The target is the host attachment protein from Thiomicrorhabdus.

Target sequence: MSTIGYAILVDLGNMKVFSINKSTQSSISLQTYQLEENFESLAKISQIYTDKAGDFSNSVSDVGSSYENKSDIEIKNRSIDHLGEFINEFASNHKGKLYLAASAPIHTKVSDKLSSQTKEKICKFLSKDLTKQKTDKVIGAFGLA

Starting minibinder: SLPPGLSPTVRMALELGYRMIAAGAATPDQERELRRLMDELVEAQRRVQEEGTDEARAEYRRVEARVIALLDEIARQQ

Backbone model:
């Protein structure tokens, strides 16, 4: 059993990282390498704290609905930035090829954050949300078996 | 400075936690507990990566929940 690469599946609220393992008989399996289930919850807490700590020097919407929309957009953008930074750091620290899947709404934004070095390691970058799929479906989606 | 290889959730938790500590937002008791839990969270992430067992995943989720709850408590105090 040897690790030939990694699968990284992302959505705004979820990320799953699997090691891709190949047996001596060439069968492919995915092993959970990292869990990511609560990023949006943390991002919301961070925004609440930042707002309460008096970080209002920027233009602040005084309409509740408008303010909430701006805050949600900022949380989403920070989440995408963090995902991109994570993937770049992961690629630099791990040998092997990368298989990526990002949900359609964030696929282009995540791709834009990836370095050229990271992109050279990517075998596939699907525009699909695979974070809730069983590993057999994930293997099939990437064409690994 | 943060260790390399942290997941986005762990990285954000530690960044937020240290920012709260630096700003004096946490009580001394909360600061002690937060530092302890953040250290445990980093170790729990490593165990998931190294072991990949149901036990390691369950432990990670327990520690993460405690970190998130404490960060939320501190944020709401402001």
């Amino acid at each position: 059993m040897s690790t030939i690469g990694y699968a990284i599946l992302v959505d705004l609220g979820n990320m799953k990282v699997f090691s891709i393992n190949k047996s001596t008989q060439s069968s492919i399996s995915l092993q959970t390498y990292q869990l990511e289930e609560n990023f949006e919850s943390l991002a919301k807490i961070s925004q609440i704290y930042t707002d309460k700590a008096g970080d209002f020097s920027n233009s602040v919407s005084d309409v509740g609905s408008s303010y909430e929309n701006k805050s949600d957009i900022e949380i989403k953008n920070r989440s995408i930035d963090h995902l991109g930074e994570f993937i770049n750091e992961f690629a630099s620290n791990h040998k092997g090829k990368l298989y990526l899947a990002a949900s359609a709404p964030i696929h282009t934004k995540v791709s834009d954050k990836l370095s050229s070095q990271t992109k050279e390691k990517i075998c596939k970058f699907l525009s699909k949300d695979l974070t809730k799929q069983k590993t057999d479906k994930v293997i099939g989606a990437f064409g690994l078996a | 400075s943060l260790p390399p290889g942290l997941s986005p959730t762990v990285r954000m938790a530690l960044e937020l936690g240290y920012r709260m500590i630096a700003a004096g937002a946490a009580t001394p008791d909360q600061e002690r507990e937060l530092r302890r839990l953040m250290d445990e969270l980093v170790e729990a992430q490593r165990r998931v990566q190294e072991e990949g067992t149901d036990e390691a995943r369950a432990e990670y989720r327990r520690v993460e929940a405690r970190v998130i709850a404490l960060l939320d408590e501190i944020a709401r105090q402001q």

Nothing here has been assayed, so every structure and every effect on binding is a model's prediction.

## Variant 1

Lysine in place of the binder's Arg11, valine in place of Leu16 and glutamine in place of Glu64: a probable impairment of predicted binding. On the binder's first helix, position 11 swaps a salt bridge with target Glu89 for one with Glu85. Leu16 rests against target Ile45, Ser46 and Tyr49, while the shorter valine only grazes Ser46, a plausible cost. Gln64 keeps the hydrogen bond to target Asn38. The start remains the running best.

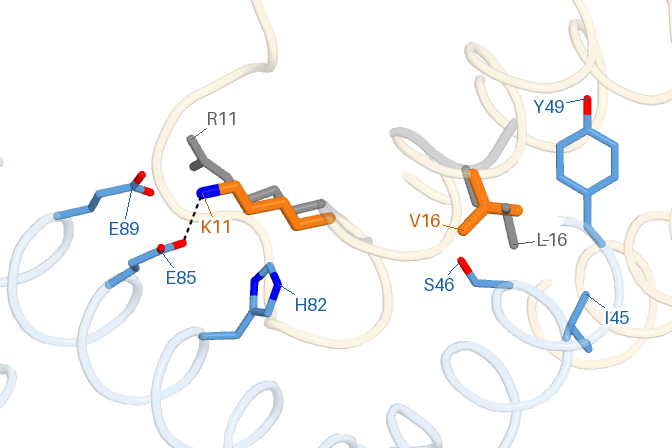
Valine for Leu16 and lysine for Arg11 near target Ile45, Tyr49, Glu85 and Glu89, with old side chains gray, new ones orange and target residues blue. Here and below, any dashes link polar atoms that lie close in one sampled model; the text follows the consensus of the predictions, so the two can differ.

## Variant 2

In silico, lysine in place of Thr9, methionine in place of Tyr60, glutamate in place of Leu71 and tyrosine in place of Arg76 should sharply lower affinity. No reliable complex emerges. Lost hydrogen bonding between Thr9 and target Glu36 could contribute, as could a new charge at position 71, near the target's hydrophobic Leu42 and Ile45.

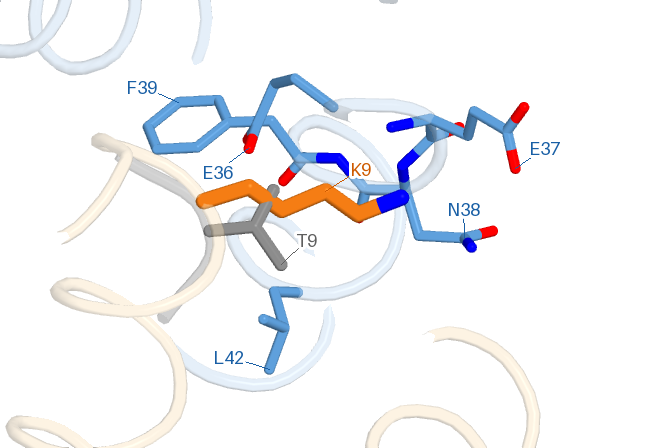
Lysine for Thr9, overlaid on the earlier pose, near target Glu36 and Leu42.

## Variant 3

Introduce proline in place of Ser7, threonine in place of Ile68 and tyrosine in place of Leu71, and predicted binding declines steeply. The binder's placement becomes uncertain. Proline cannot reproduce serine's hydrogen bond to target Glu36, and threonine offers less hydrophobic surface to target Leu42, but neither edit is isolated.

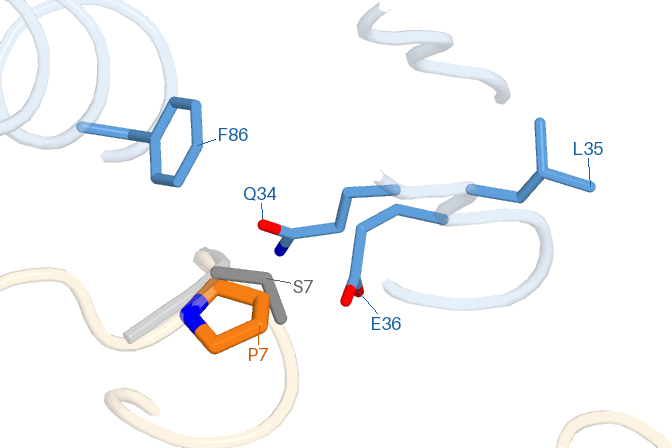
Proline for Ser7 near target Gln34 and Glu36.

## Variant 4

Valine in place of Leu16, arginine in place of Met20 and aspartate in place of Gly52: a large impairment in the model, with no dependable pose. Leu16 and Met20 both lean on target Tyr49, so shortening one and charging the other may undermine that patch.

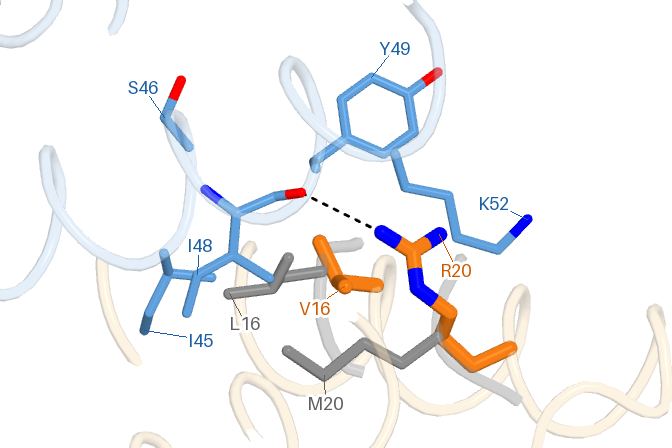
Valine for Leu16 and arginine for Met20 near target Ile45 and Tyr49.

## Variant 5

Asparagine in place of Pro3, alanine in place of Pro8, isoleucine in place of Ala22 and methionine in place of Glu64 should raise computed affinity. Pro8 packs against target Met15, Glu36, Phe39 and Phe86, whereas Ala8 makes a backbone hydrogen bond to Glu36. Neighbouring Thr9 settles against the target's Glu36 and Phe39. Asn3 and Ile22 make no consistent contact, and Met64 loses the hydrogen bond to target Asn38. Better seating of the first helix may explain the gain. All four edits enter the running best.

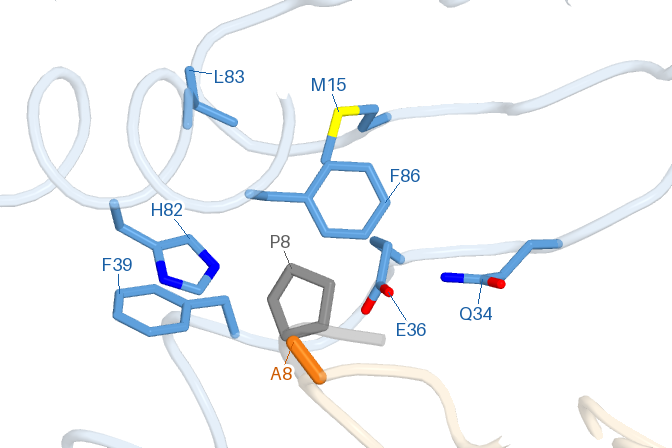
Alanine for Pro8 near target Met15, Glu36, Phe39 and Phe86.

## Variant 6

Introduce aspartate in place of Ser7, isoleucine in place of Ala25, asparagine in place of Arg57 and arginine in place of Ala75, and modelled binding drops heavily. The binder shifts, and Ala8 and Thr9 lose their hydrogen bonds to target Glu36. Asp7 lands beside the like charge of target Glu89, and Asn57 gives up target Thr32 and Leu35. Ile25 stays on target Tyr49, but Arg75 leaves it for Ile45 and Ile48.

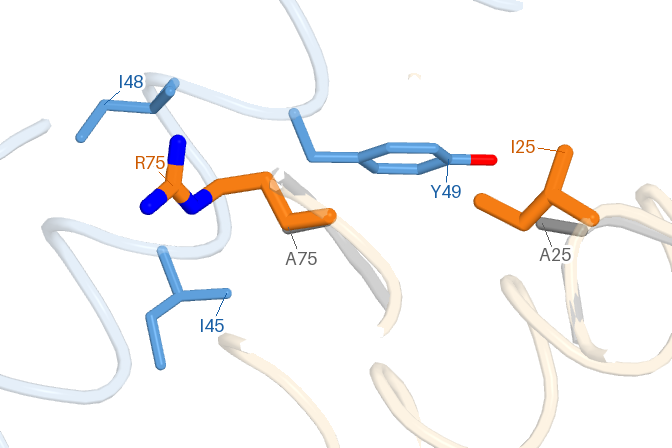
Arginine for Ala75 and isoleucine for Ala25 near target Ile45, Ile48 and Tyr49, with the old binder overlaid on the new pose.

## Variant 7

Phenylalanine in place of Thr9, leucine in place of Arg19, isoleucine in place of Glu50 and leucine in place of Tyr60: a severe predicted impairment. The pose moves. Phe9 reaches target Phe39 and Phe86 but loses the hydrogen bonds to Glu36, and Leu19 loses the one to target Thr50. Positions 50 and 60 disengage. New hydrophobic contacts apparently fail to replace the polar anchors.

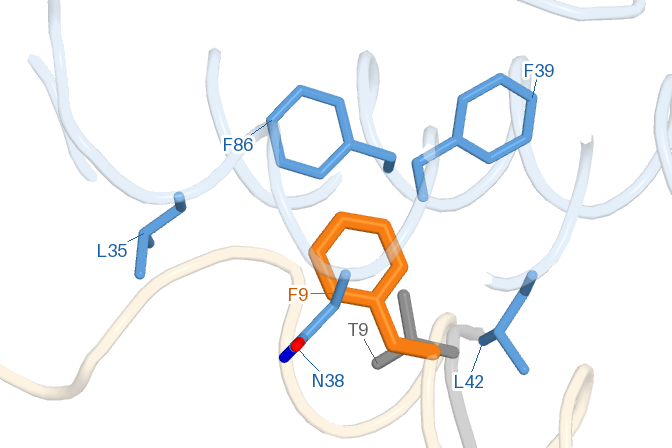
Phenylalanine for Thr9 near target Phe39 and Phe86, with the old binder overlaid on the new pose.

## Variant 8

In silico, tryptophan in place of Val48, tyrosine in place of Glu51 and leucine in place of Ala75 should greatly lower affinity. The model cannot place the binder with confidence. Ala75 already meets target Tyr49, and the other two skim the target's Gln31–Gln34 stretch, so the added bulk may not fit.

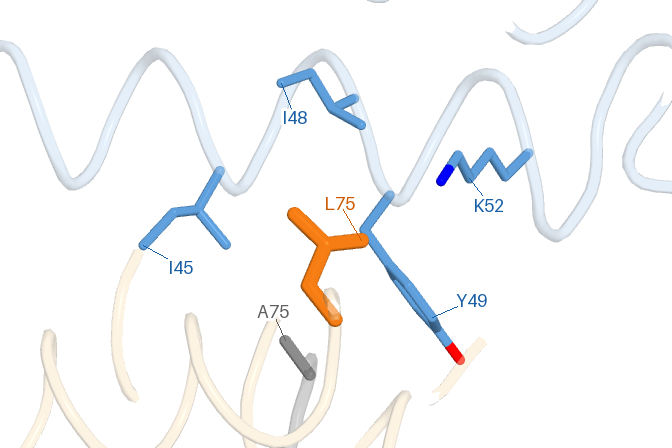
Leucine for Ala75 near target Ile45, Ile48, Tyr49 and Lys52.

## Variant 9

Introduce leucine in place of Thr9, glutamine in place of Arg19 and glutamate in place of Ala75, and expect a large decline in binding. Glu75 gains a salt bridge with target Lys52, but Leu9 forfeits the hydrogen bonds to target Glu36 and Gln19 the one to target Thr50. These losses echo variant 7 and may outweigh the bridge.

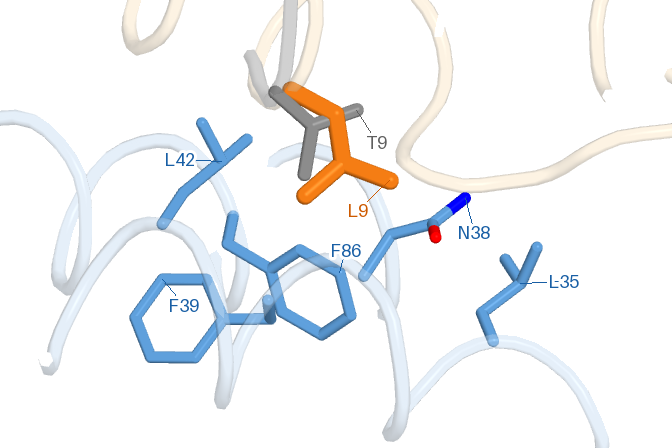
Leucine for Thr9 near target Asn38 and Phe39, with the old binder overlaid on the new pose.

## Variant 10

Lysine in place of Arg57: a probable improvement in computed binding. On the binder's third helix, lysine keeps the packing against target Thr32 and Leu35 but drops the hydrogen bond to Thr32. Elsewhere, Ala8 gains contact with target Phe39 and Thr9 with target Leu42. The local contacts do not explain the gain, though it belongs to this edit alone. Lys57 joins the running best.

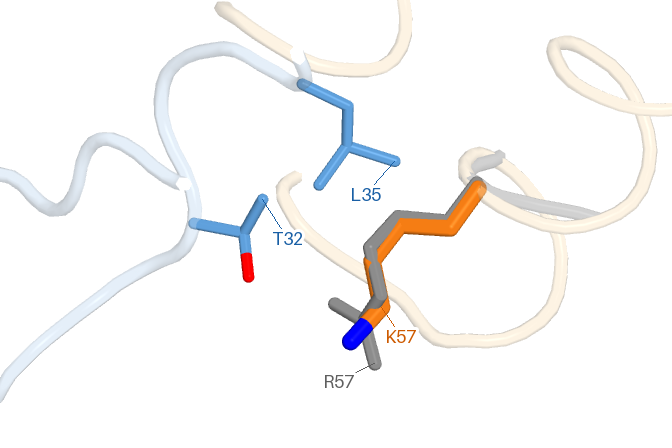
Lysine for Arg57 beside target Thr32 and Leu35.

## Variant 11

Glutamate in place of Thr9, methionine in place of Glu15 and valine in place of Leu71 should raise predicted affinity. Despite the like charge of target Glu36, Glu9 keeps the backbone bond to it. It also hydrogen-bonds to the target's Asn38 side chain and the backbone of Glu37, Asn38 and Phe39. A target helix begins here, and its exposed amides should suit a carboxylate.

Position 15, previously without stable contacts, now packs against target Ser79, His82 and Leu83, while Val71 stays on target Ile45. The pose shifts, bringing the binder's N-terminus onto target His82 and Glu85. The edits share the credit, and all enter the running best.

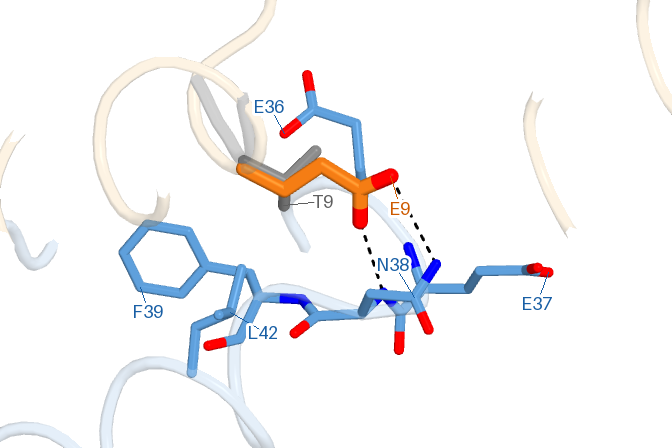
Glutamate for Thr9 near target Glu36, Glu37, Asn38 and Phe39, with the old binder overlaid on the new pose.

## Variant 12

Introduce asparagine in place of Glu9, and predicted binding falls steeply. Asparagine removes the charge clash with target Glu36 and hydrogen-bonds to it. However, it loses the bonds to target Glu37 and Asn38, though it keeps the one to Phe39's backbone. This lone edit suggests that glutamate's reach and charge are worth more than the repulsion costs.

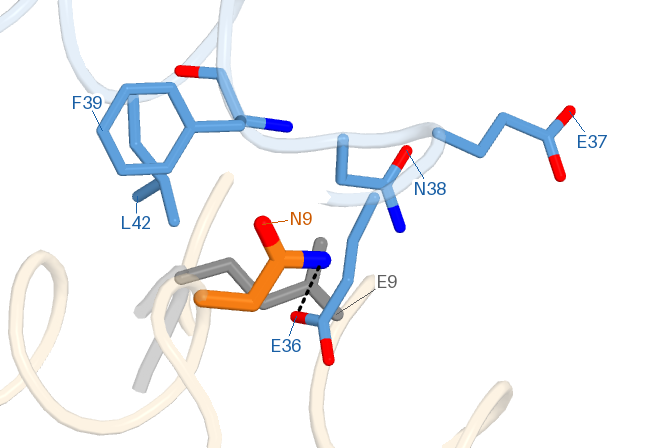
Asparagine for Glu9 near target Glu36, Glu37, Asn38 and Phe39.

## Variant 13

Alanine in place of Asn3, isoleucine in place of Ala13, glutamine in place of Leu14 and glutamate in place of Asp72: a major impairment in silico, leaving no trustworthy pose. Isoleucine may crowd target Leu42, which Ala13 already touches, and alanine may weaken position 3's contact with target His82. The cause is unresolved.

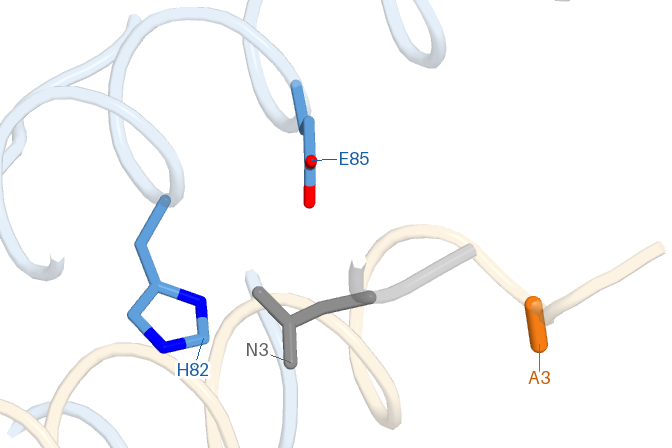
Alanine for Asn3, overlaid on the earlier pose, near target His82 and Glu85.

## Variant 14

In the model, phenylalanine in place of Met12, serine in place of Met15 and glutamate in place of Tyr18 should lower affinity drastically. No convincing complex forms. Flexible Met12 fits among target Phe39, Leu42 and Ala43, where a rigid ring may not. The other edits remove large side chains lying along the target helix from Ile75 to Leu83.

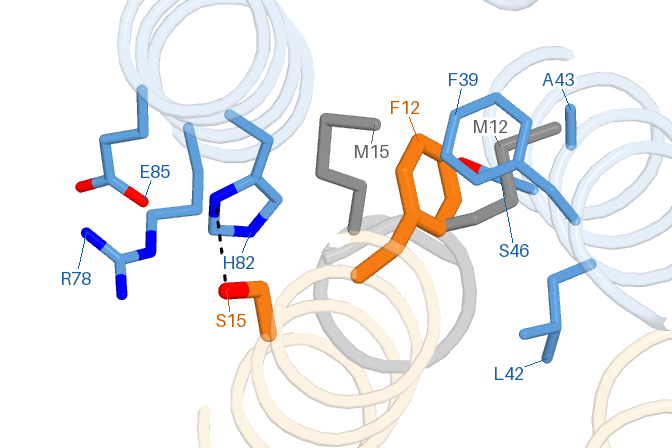
Phenylalanine for Met12 and serine for Met15 near target Phe39, Leu42 and His82.

## Variant 15

Introduce methionine in place of Leu6, glutamine in place of Leu14 and glycine in place of Arg19, and computed binding declines markedly. Arg19 packs against target Tyr49, Thr50 and Phe56 and hydrogen-bonds to Thr50 and the Gly54 backbone. Glycine loses nearly all of this and may loosen the binder's helix. Gln14 gains a hydrogen bond to target His82 and Met6 stays peripheral, while the N-terminus loses its bonds to target Glu85.

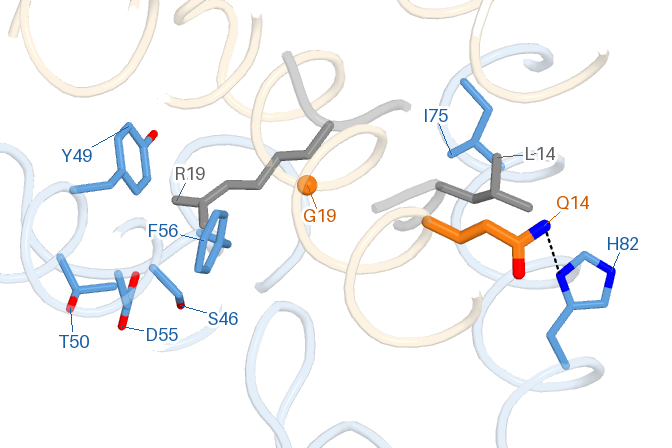
Glycine for Arg19 and glutamine for Leu14 near target Tyr49, Thr50, Phe56 and His82.

## Variant 16

Alanine in place of Ser7, isoleucine in place of Ala8 and asparagine in place of Gln78: a large predicted impairment. Ile8 still meets target Phe39 and Phe86, but positions 7 and 8 let go of target Glu36. Glu9 loses its backbone bonds with target Glu36 and Glu37, perhaps displaced by the bulkier neighbour. Asn78 withdraws from target Tyr49.

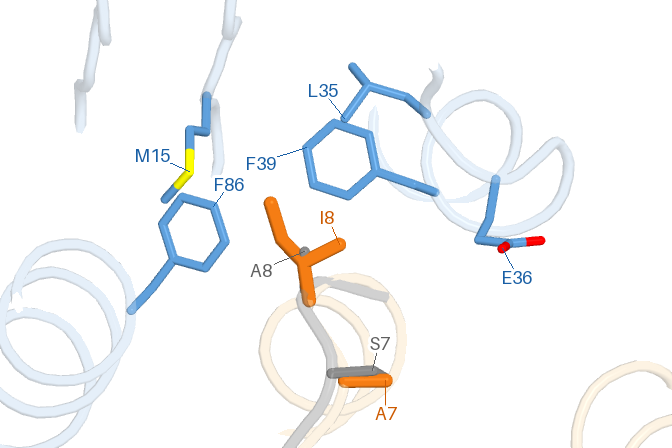
Isoleucine for Ala8 and alanine for Ser7 near target Glu36, Phe39 and Phe86.

## What the target wants

The best design is variant 11, which carries the edits of variants 5 and 10. Its modelled interface is confident, and its predicted binding is far better than the start's.

Final sequence: SLNPGLSAEVRMALMLGYRMIIAGAATPDQERELRRLMDELVEAQRRVQEEGTDEAKAEYRRVMARVIALVDEIARQQ

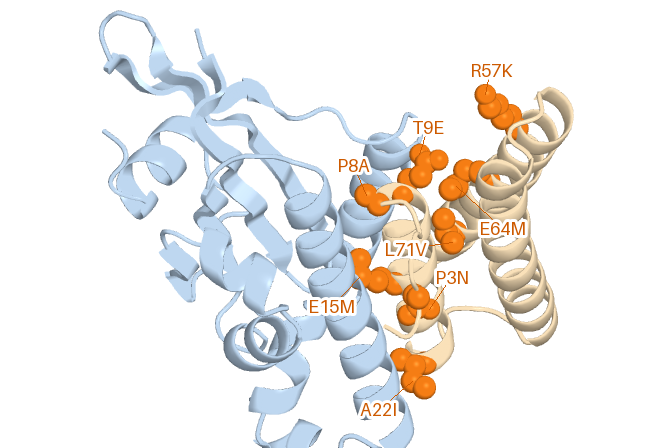
The final complex, with the target pale blue, the binder pale orange and side chains that differ from the start as orange spheres.

The predictions favor an interface carried by the binder's first helix. The clearest preference is glutamate at position 9, bonding to the target's Glu37–Phe39 backbone, with a small residue at 8 beside it. Methionines at 12 and 15 cover target Phe39, Leu42, His82 and Leu83, and Leu16 and Met20 cover target Ile45 and Tyr49. Arginine suits position 11, facing target Glu85 and Glu89, and position 19, reaching target Thr50 and Gly54.

On the third helix, the predictions favor hydrophobic residues at 64, 68 and 71 against target Leu42 and Ile45, and alanine at 75. Lysine is preferred over arginine at 57, although it makes no steady contact in the final pose.

They argue against asparagine or large hydrophobic residues at 9, shorter side chains at 16 or 19, and added bulk at 8, 13 or 75. Apart from asparagine at 9, these cautions rest on combined edits and are less certain.